How does a protein grip a surface that is oily in one place and charged in the next? This site on a DUF1491 family protein from Ahrensia combines a largely nonpolar helix with loops bearing charged and polar groups. Burying nonpolar surface pays, while burying a polar group costs unless it finds a partner.

The binder is a nanobody, numbered sequentially along its chain, with binding loops CDR1, CDR2 and CDR3. Every structure and binding verdict here comes from computation rather than experiment.

Target: MARLASSIVVAAITRMASLHNGAAYIRRRGTEGAGAIFITLYDAETRSYALYEPVPQSIASDEEIDRDSRAFSLLEEGKTDMDLNDRFTREERFDPDFWVVDIEGVSAEILKETILIV

Starting nanobody: QVKLEESGGGLVQAGGSLRLSCAASERTLSKETVAWFRQAPGAEREFVAVIFFNLDLTYYADSVKGRFTISRDNAKVTVYLQMNNLKREDTAVYFCAVLPGLKFSSSGSEKTYWGQGTQVTVSS

Predicted complex (target, then binder):
């Protein structure tokens, strides 16, 4: 498949955060090429996180989203650190190769302009 | 919907240079994530280079780093791949692609668009 490596996508997200005076941290480093990418966005007002997860292939096909592209969906808001840790611990049991990128100081609107959200 | 056209391929001796061009028929590439891929006979397409226009950021495959440069013109209509110090293993059909998923605009397609490809042949 002709797809950007996950490491390149993560680097682009990190650059976006920096350009908007925010920060991005790699909570978990996955495989360079094909690792799934999870994104958290910190909301300082609520002191909680939004979790964006990769869209399942079946949904991507139904939305005319090419299998080579990366699409995300907003899974939940209002997550605590404990909620996130539990979620990623469960993910490790099924897929140990994923990335987690934490973003802060960037609005949801800016993130929406950067990544494909369905 | 978006038609991409590559040009600039051809036959070149090892150590030589070529410059590939990619242009879209219906719009500029100024807001797009644009990449070059290549495919040698009997191989899968492999990544060569990418430019993220709104991030002022480029990346290269390790095999071409330091030899190839992806860039754009001032009008942001055309994306180039400058290929220097070409080697026999660079022989392939080179494809330009517009990639969704890191667009910096709410408009446009959510699909990858490919050009038809341009042949690059490096002779010993």
């Amino acid at each position: 498949m002709a797809r950007l490596a996950s490491s390149i996508v993560v680097a682009a997200i990190t650059r976006m955060a920096s350009l908007h005076n925010g920060a991005a941290y790699i909570r978990r480093r996955g495989t360079e090429g094909a690792g799934a990418i999870f994104i958290t966005l910190y909301d300082a007002e609520t002191r909680s996180y939004a979790l964006y997860e990769p869209v399942p292939q079946s949904i991507a096909s139904d939305e005319e989203i090419d299998r080579d592209s990366r699409a995300f969906s907003l899974l939940e808001e209002g997550k605590t650190d404990m909620d996130l840790n539990d979620r990623f611990t469960r993910e490790e049991r099924f897929d140990p190769d994923f990335w987690v990128v934490d973003i802060e100081g960037v609005s949801a609107e800016i993130l929406k302009e950067t990544i494909l959200i369905v | 919907q978006v038609k991409l056209e590559e040009s600039g391929g051809g036959l070149v001796q090892a150590g030589g240079s070529l410059r590939l061009s990619c242009a879209a028929s219906e719009r500029t590439l100024s807001k797009e994530t644009v990449a070059w891929f290549r495919q040698a006979p009997g191989a899968e397409r492999e990544f060569v280079a990418v430019i993220f226009f709104n991030l002022d950021l480029t990346y290269y495959a390790d095999s071409v780093k330091g030899r190839f440069t992806i860039s754009r013109d001032n009008a942001k209509v055309t994306v180039y791949l400058q290929m220097n110090n070409l080697k026999r293993e660079d022989t392939a059909v080179y494809f330009c692609a517009v990639l969704p998923g890191l667009k910096f605009s709410s408009s446009g397609s959510e699909k990858t668009y490919w050009g038809q490809g341009t042949q690059v042949t490096v002779s010993s």

Each mutant is made from, and compared with, the best design so far. Replacements are always in the binder.

## Mutant 1

Q: T33 in CDR1 has no steady target contact. Is T33→V predicted to bind more strongly, more weakly or the same?

A: More strongly, so V33 is carried forward. It only grazes target L4, while binder D56 gains a backbone hydrogen bond to target R15. Swapping a hydroxyl for a methyl may suit the nonpolar surroundings, though so light a contact explains little.

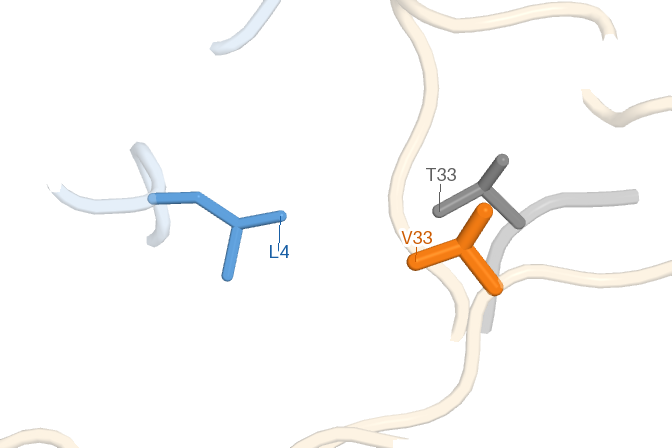
T33→V beside target L4, with the old side chain gray, the new one orange and the target blue. These views use one predicted model apiece and draw its polar contacts as dashes; the text goes by what most predictions agree on, which may be fewer bonds.

## Mutant 2

Q: V33 grazes target L4. In CDR2, D56 bonds through its backbone to target R15, and L57 rests on target A12 and R15. Would V33→T + D56→R + L57→R hurt the predicted grip?

A: Yes, severely, and no reliable binding arrangement emerges. Two new positive charges near target R15 could repel it, but the helpful valine is also gone.

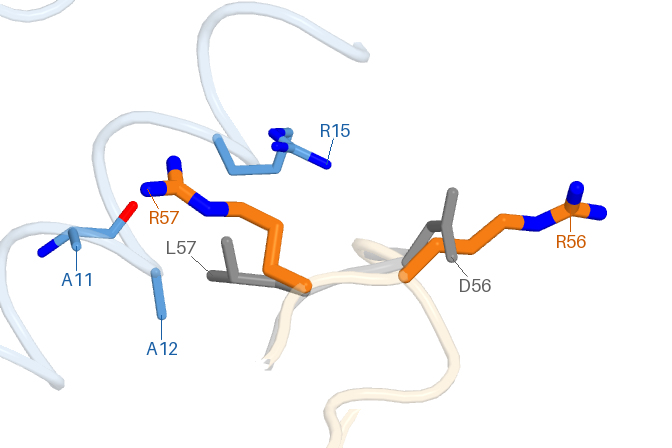
D56→R and L57→R overlaid on the earlier pose, with target A11, A12 and R15.

## Mutant 3

Q: P100 in CDR3 lies against target D68 and S69. Does P100→G strengthen or weaken the modelled complex?

A: Neither, so P100 stays. Glycine just brushes target S69 and R70, but binder G101 and E110 pick up target L116, perhaps compensating.

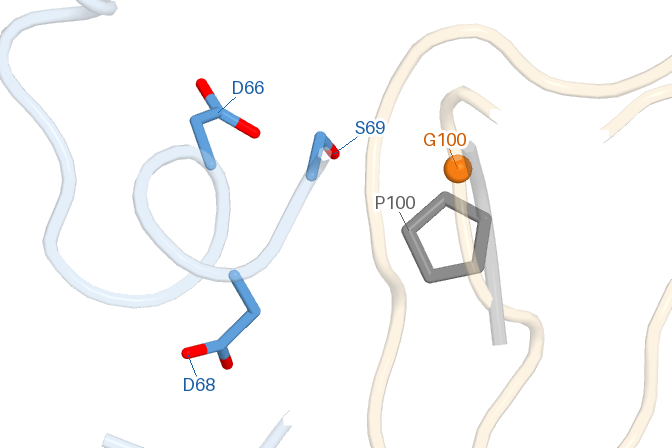
P100→G near target D66, D68 and S69.

## Mutant 4

Q: F52 in CDR2 covers target L4, I8 and A12, L57 meets target A12 and R15, and G101 has no steady partner. If only predicted improvements are worth making, does F52→L + L57→F + G101→P qualify?

A: No, predicted binding drops. The binder shifts, and although F57 spreads over target I8, A11, A12 and R15, L52 hardly reaches A12. Losing the ring at 52 or stiffening CDR3 could be responsible.

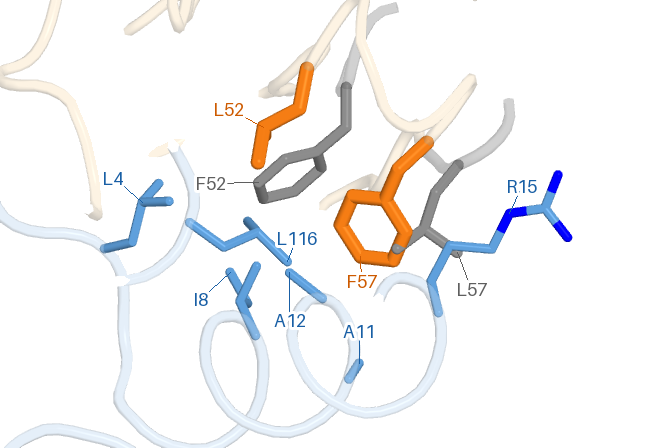
F52→L and L57→F among target L4, I8, A11, A12 and R15.

## Mutant 5

Q: L57 sits on target A12 and R15. Is L57→V predicted to be harmful or helpful?

A: Neither, apparently, and leucine stays. The shorter valine keeps target R15 but gives up A12, suggesting that this position has some latitude in size.

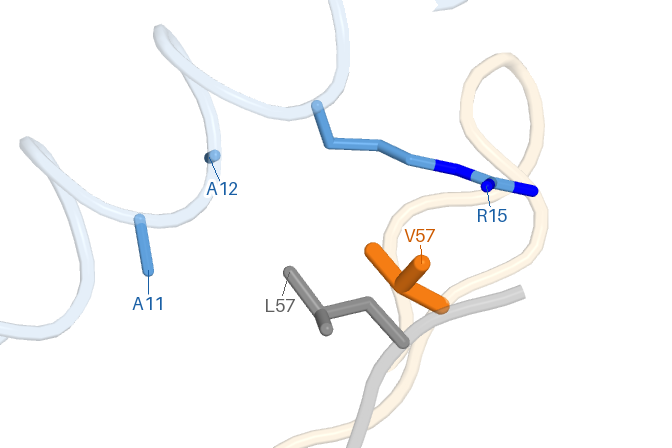
L57→V beside target A11, A12 and R15.

## Mutant 6

Q: L55 in CDR2 contacts target A12, R15 and M16, with a backbone hydrogen bond to R15. In CDR3, G101 has no steady partner and L102 touches target A12. Does L55→F + G101→P + L102→Y model as stronger, weaker or unchanged?

A: Weaker. F55 adds target L19 and T114 but loses the hydrogen bond, and Y102 moves to target V9 and I115. Both mutants with P101 fare worse, hinting that the loop needs glycine's flexibility, though neither isolates it.

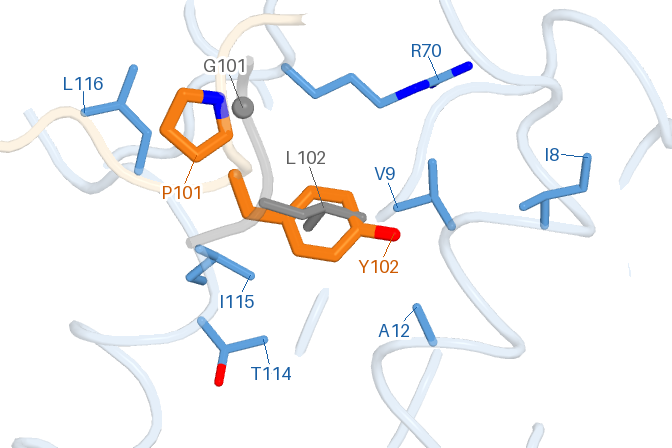
G101→P and L102→Y near target V9, A12, R70 and I115.

## Mutant 7

Q: L57 touches target A12 and R15, L99 in CDR3 touches target A2 and L4, and P100 touches target D68 and S69. Would L57→F + L99→F + P100→G loosen the predicted hold?

A: No, it should stay about level, so nothing is kept. F57 settles on target A11 and A12, and F99 on target R3 and L4. Binder F52 loses target L4 and G100 scarcely meets S69, so gains and losses may cancel.

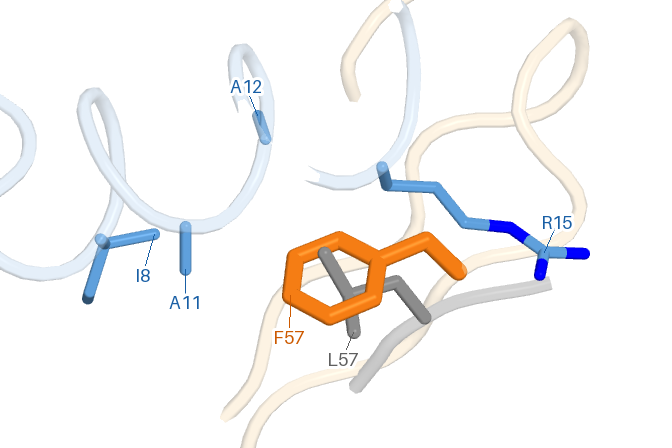
L57→F beside target I8, A11, A12 and R15.

## Mutant 8

Q: L55 and L57 share target A12 and R15, L55 also reaches M16, and P100 meets target D68 and S69. Does L55→I + L57→G + P100→I strengthen or weaken the computed complex?

A: It weakens it. I55 keeps leucine's contacts and adds target L19, but G57 only skims R15 and I100 holds just S69. The binder shifts, losing CDR3 hydrogen bonds to target T114 and D68. Removing the side chain at 57 may leave the helix poorly covered.

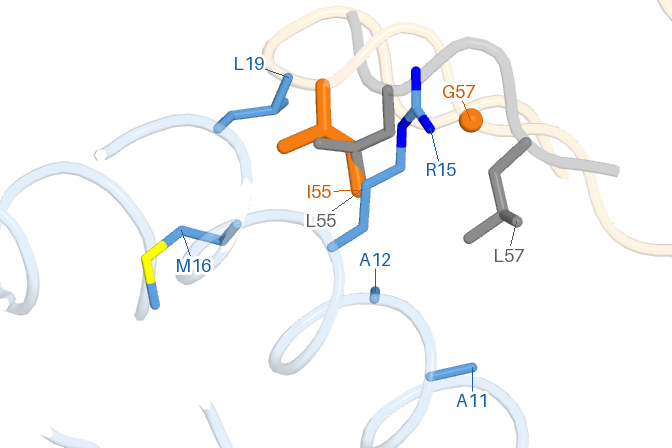
L55→I and L57→G along target A11, A12, R15, M16 and L19.

## Mutant 9

Q: F52 spans target L4, I8 and A12. On a budget reserved for predicted gains, does F52→S make the cut?

A: No, predicted binding falls sharply, and the model cannot place the binder with confidence. Small, polar serine presumably leaves a gap over this nonpolar patch.

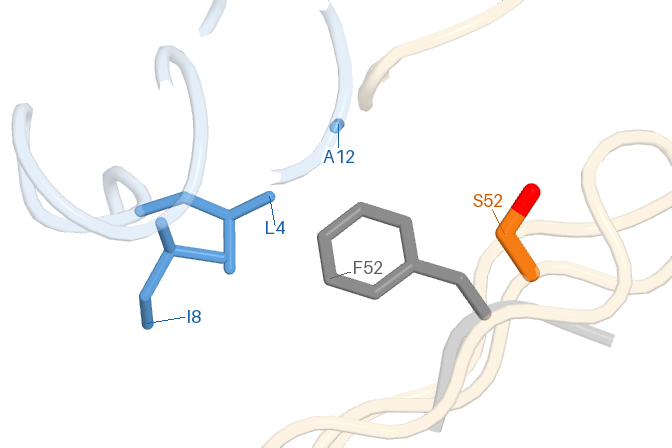
F52→S facing target L4, I8 and A12.

## Mutant 10

Q: E32 in CDR1 has no steady partner. In CDR3, F104 leans on target T114 and T112 hydrogen-bonds to target D68. Does E32→R + F104→L + T112→N look harmful or helpful in the model?

A: Harmful, apparently. N112 bonds to target D66 and S69, while neither R32 nor L104 makes steady contact. The new hydrogen bonds may not repay the packing lost at binder 104 and 100.

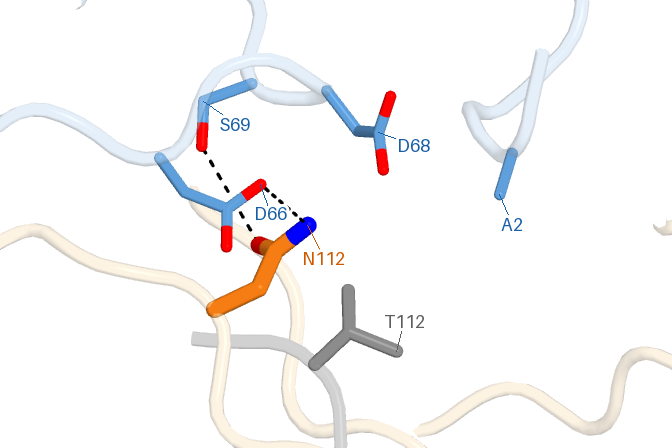
T112→N near target A2, D66, D68 and S69.

## Mutant 11

Q: F52 lies across target L4, I8 and A12. Where does F52→L belong: predicted stronger, weaker or unchanged?

A: Weaker. Leucine makes only glancing contact with target I8 and A12, and binder L57 slips off A12. Being nonpolar seems insufficient here, and the ring's broad face probably matters. This replacement could account for mutant 4's decline.

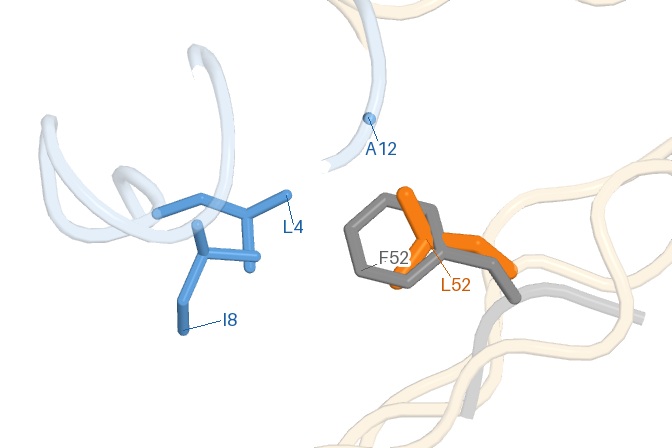
F52→L facing target L4, I8 and A12.

## Mutant 12

Q: L99 contacts target A2 and L4, F104 contacts target T114, and E110 in CDR3 brushes target D66 and S69. Would L99→F + F104→L + E110→G hurt predicted binding?

A: No, it holds roughly steady, and the best design so far stands. F99 reaches target R3, L4 and D68, and G110's backbone bonds to target D66 and S69. That may offset L104's lack of steady contact.

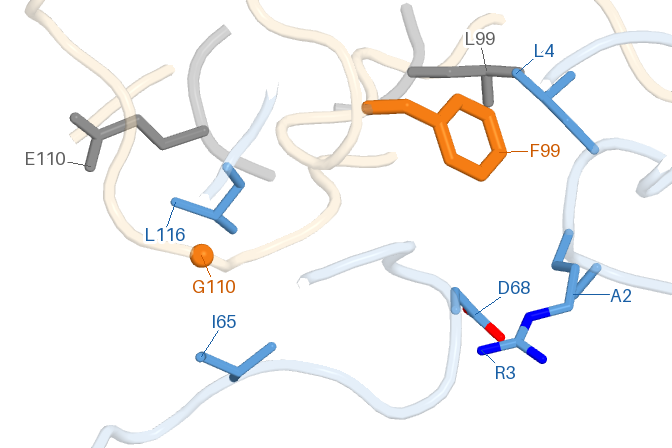
L99→F and E110→G near target A2, R3, L4, D68 and L116.

## Mutant 13

Q: F52 covers target L4, I8 and A12, L57 meets target A12 and R15, and L99 meets target A2 and L4. Does F52→Y + L57→F + L99→F tighten or loosen the modelled complex?

A: It tightens it, and all three are carried forward. Y52 rests on target A12, F57 on A11, A12 and R15, and F99 on R3 and L4. Binder F37 gains target L4, and binder L102 gains target I13 and M16. The rings may seat the helix more snugly. Mutant 7 has both phenylalanines without improving, which points toward tyrosine without isolating it.

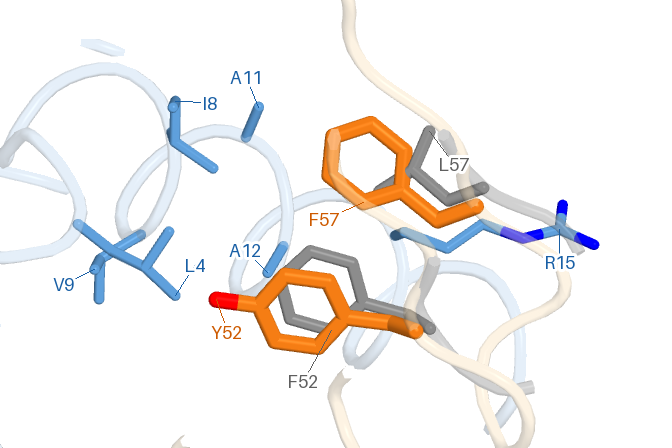
F52→Y and L57→F against target L4, I8, A11, A12 and R15.

## Mutant 14

Q: L29 in CDR1 has no steady target contact. If only predicted gains count, does L29→D qualify?

A: No, predicted binding goes down. D29 has no steady partner either, and binder L102 even gains target I115, so the contacts leave the loss unexplained.

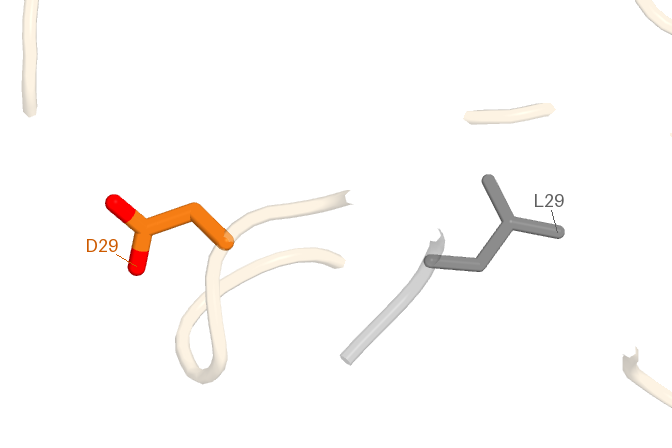
L29→D, with the old binder overlaid on the new pose and no target residue near enough to draw.

## Mutant 15

Q: T28 in CDR1 has no steady partner, F104 now rests on target L116, and E110 brushes target D66 and S69. Is T28→I + F104→L + E110→G expected to harm or help?

A: To harm, apparently. G110 makes a backbone hydrogen bond to target S69, but neither I28 nor L104 holds the target steadily. Losing the packing on target L116 may contribute.

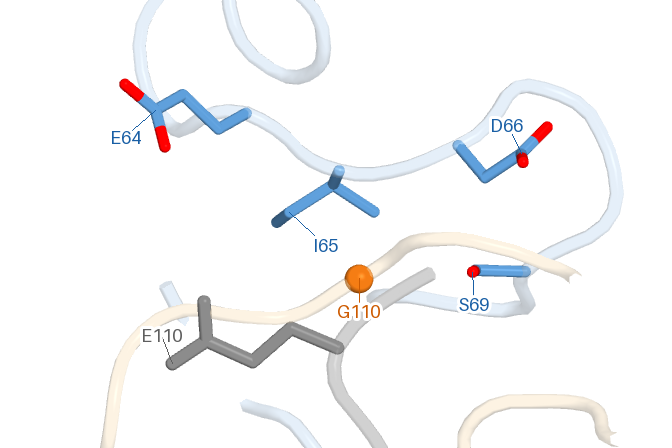
E110→G near target E64, I65, D66 and S69, with the old binder overlaid on the new pose.

## Mutant 16

Q: T28 and L29 lack steady partners, and F104 rests on target L116. Should T28→I + L29→D + F104→L be filed as predicted stronger, weaker or unchanged?

A: Stronger, and all three are kept. I28 and D29 still make no steady contact, but L104 holds target L116. Binder E110 now forms a salt bridge with target R67 and a backbone hydrogen bond with D68, links that plausibly explain the gain. Each replacement also appears in a poorer mutant, so context evidently matters.

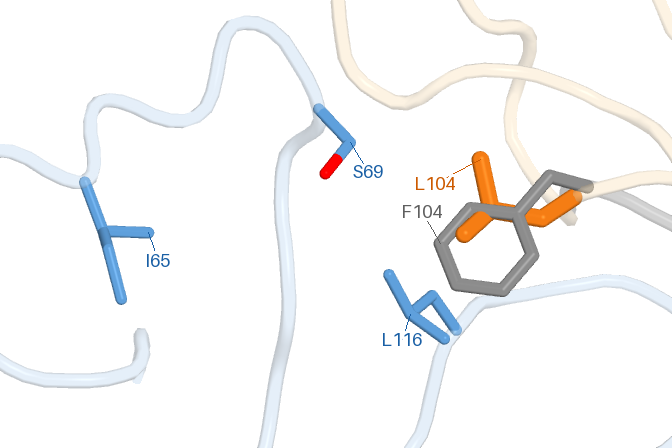
F104→L near target I65, S69 and L116.

## Mutant 17

Q: V50 in CDR2 grazes target L4 and I8, Y52 sits on target A12, and F57 covers target A11, A12 and R15. Would V50→M + Y52→I + F57→W damage the predicted grip?

A: Yes, badly, leaving no dependable model of the complex. Losing the ring at 52 fits earlier declines, although the bulkier M50 and W57 might also crowd the helix.

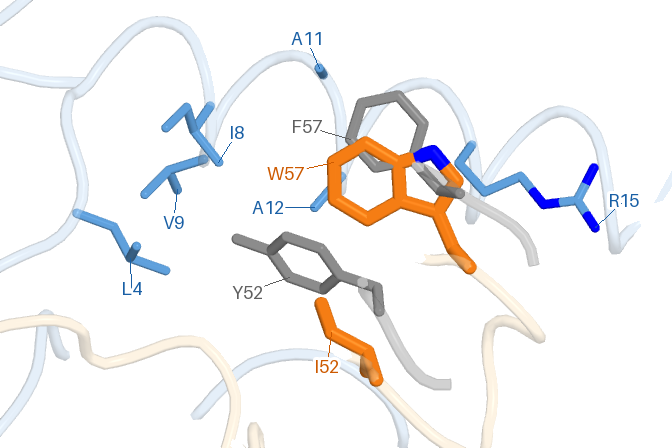
Y52→I and F57→W by target L4, I8, A11, A12 and R15.

## Mutant 18

Q: Y52 rests on target A12, F57 on A11, A12 and R15, and E110 engages target R67, D68 and S69. Does Y52→I + F57→M + E110→R strengthen or weaken the computed complex?

A: It weakens it greatly. M57 keeps the same partners, but I52 hardly meets target A12, and R110 leaves the polar loop for target L116. The lost ring and the reversed charge near target R67 are both plausible causes.

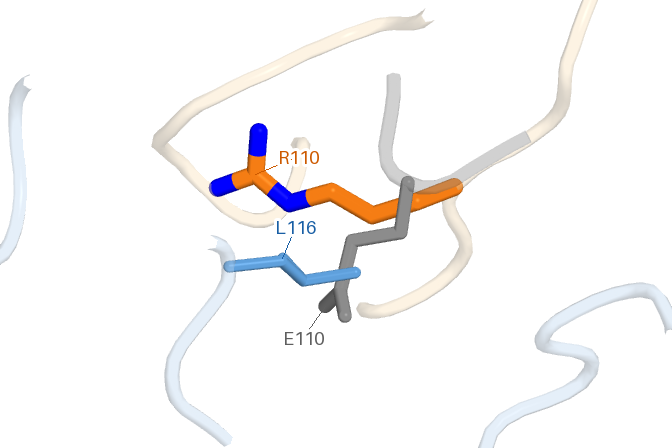
E110→R near target L116, with the old binder overlaid on the new pose.

## What this target wants

The best design overall is mutant 16, carrying T28→I + L29→D + T33→V + F52→Y + L57→F + L99→F + F104→L. Its modelled interface is confident, and it is predicted to bind far better than the start.

Final nanobody: QVKLEESGGGLVQAGGSLRLSCAASERIDSKEVVAWFRQAPGAEREFVAVIYFNLDFTYYADSVKGRFTISRDNAKVTVYLQMNNLKREDTAVYFCAVFPGLKLSSSGSEKTYWGQGTQVTVSS

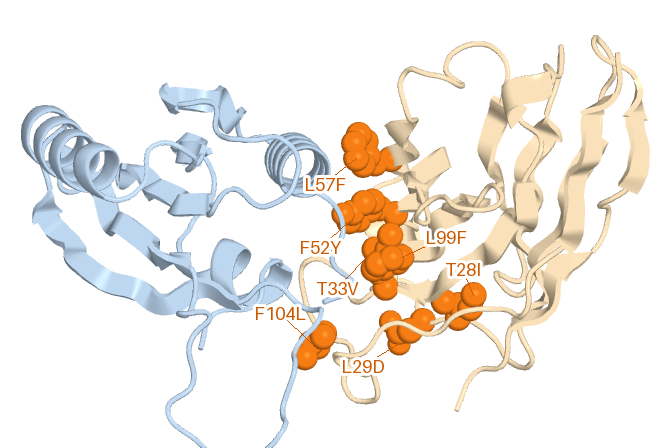
The final complex, with the target pale blue, the binder pale orange and side chains that differ from the start as orange spheres.

The predictions favor nonpolar cover from target L4 along the helix to L19. Binder 52 gives the clearest lesson: keep an aromatic ring over target A12. Position 57 accepts valine, leucine or phenylalanine, and 33 prefers valine to threonine. L55, Y59, F99 and framework F37 and F47 complete the cover.

In CDR3, the models favor nonpolar L102 and L104 against target I115 and L116, with K103 alongside. They pair acidic E110 with target R67, and use K111 and T112 to hydrogen-bond the same target loop.

The predictions argue against serine or aliphatic side chains at 52. Less certainly, since these appear only in combinations, they disfavor arginine at 56, 57 or 110, glycine at 57 and proline at 101. They also favor judging each replacement in its full sequence, since L29→D lowers predicted binding alone yet belongs to the best design.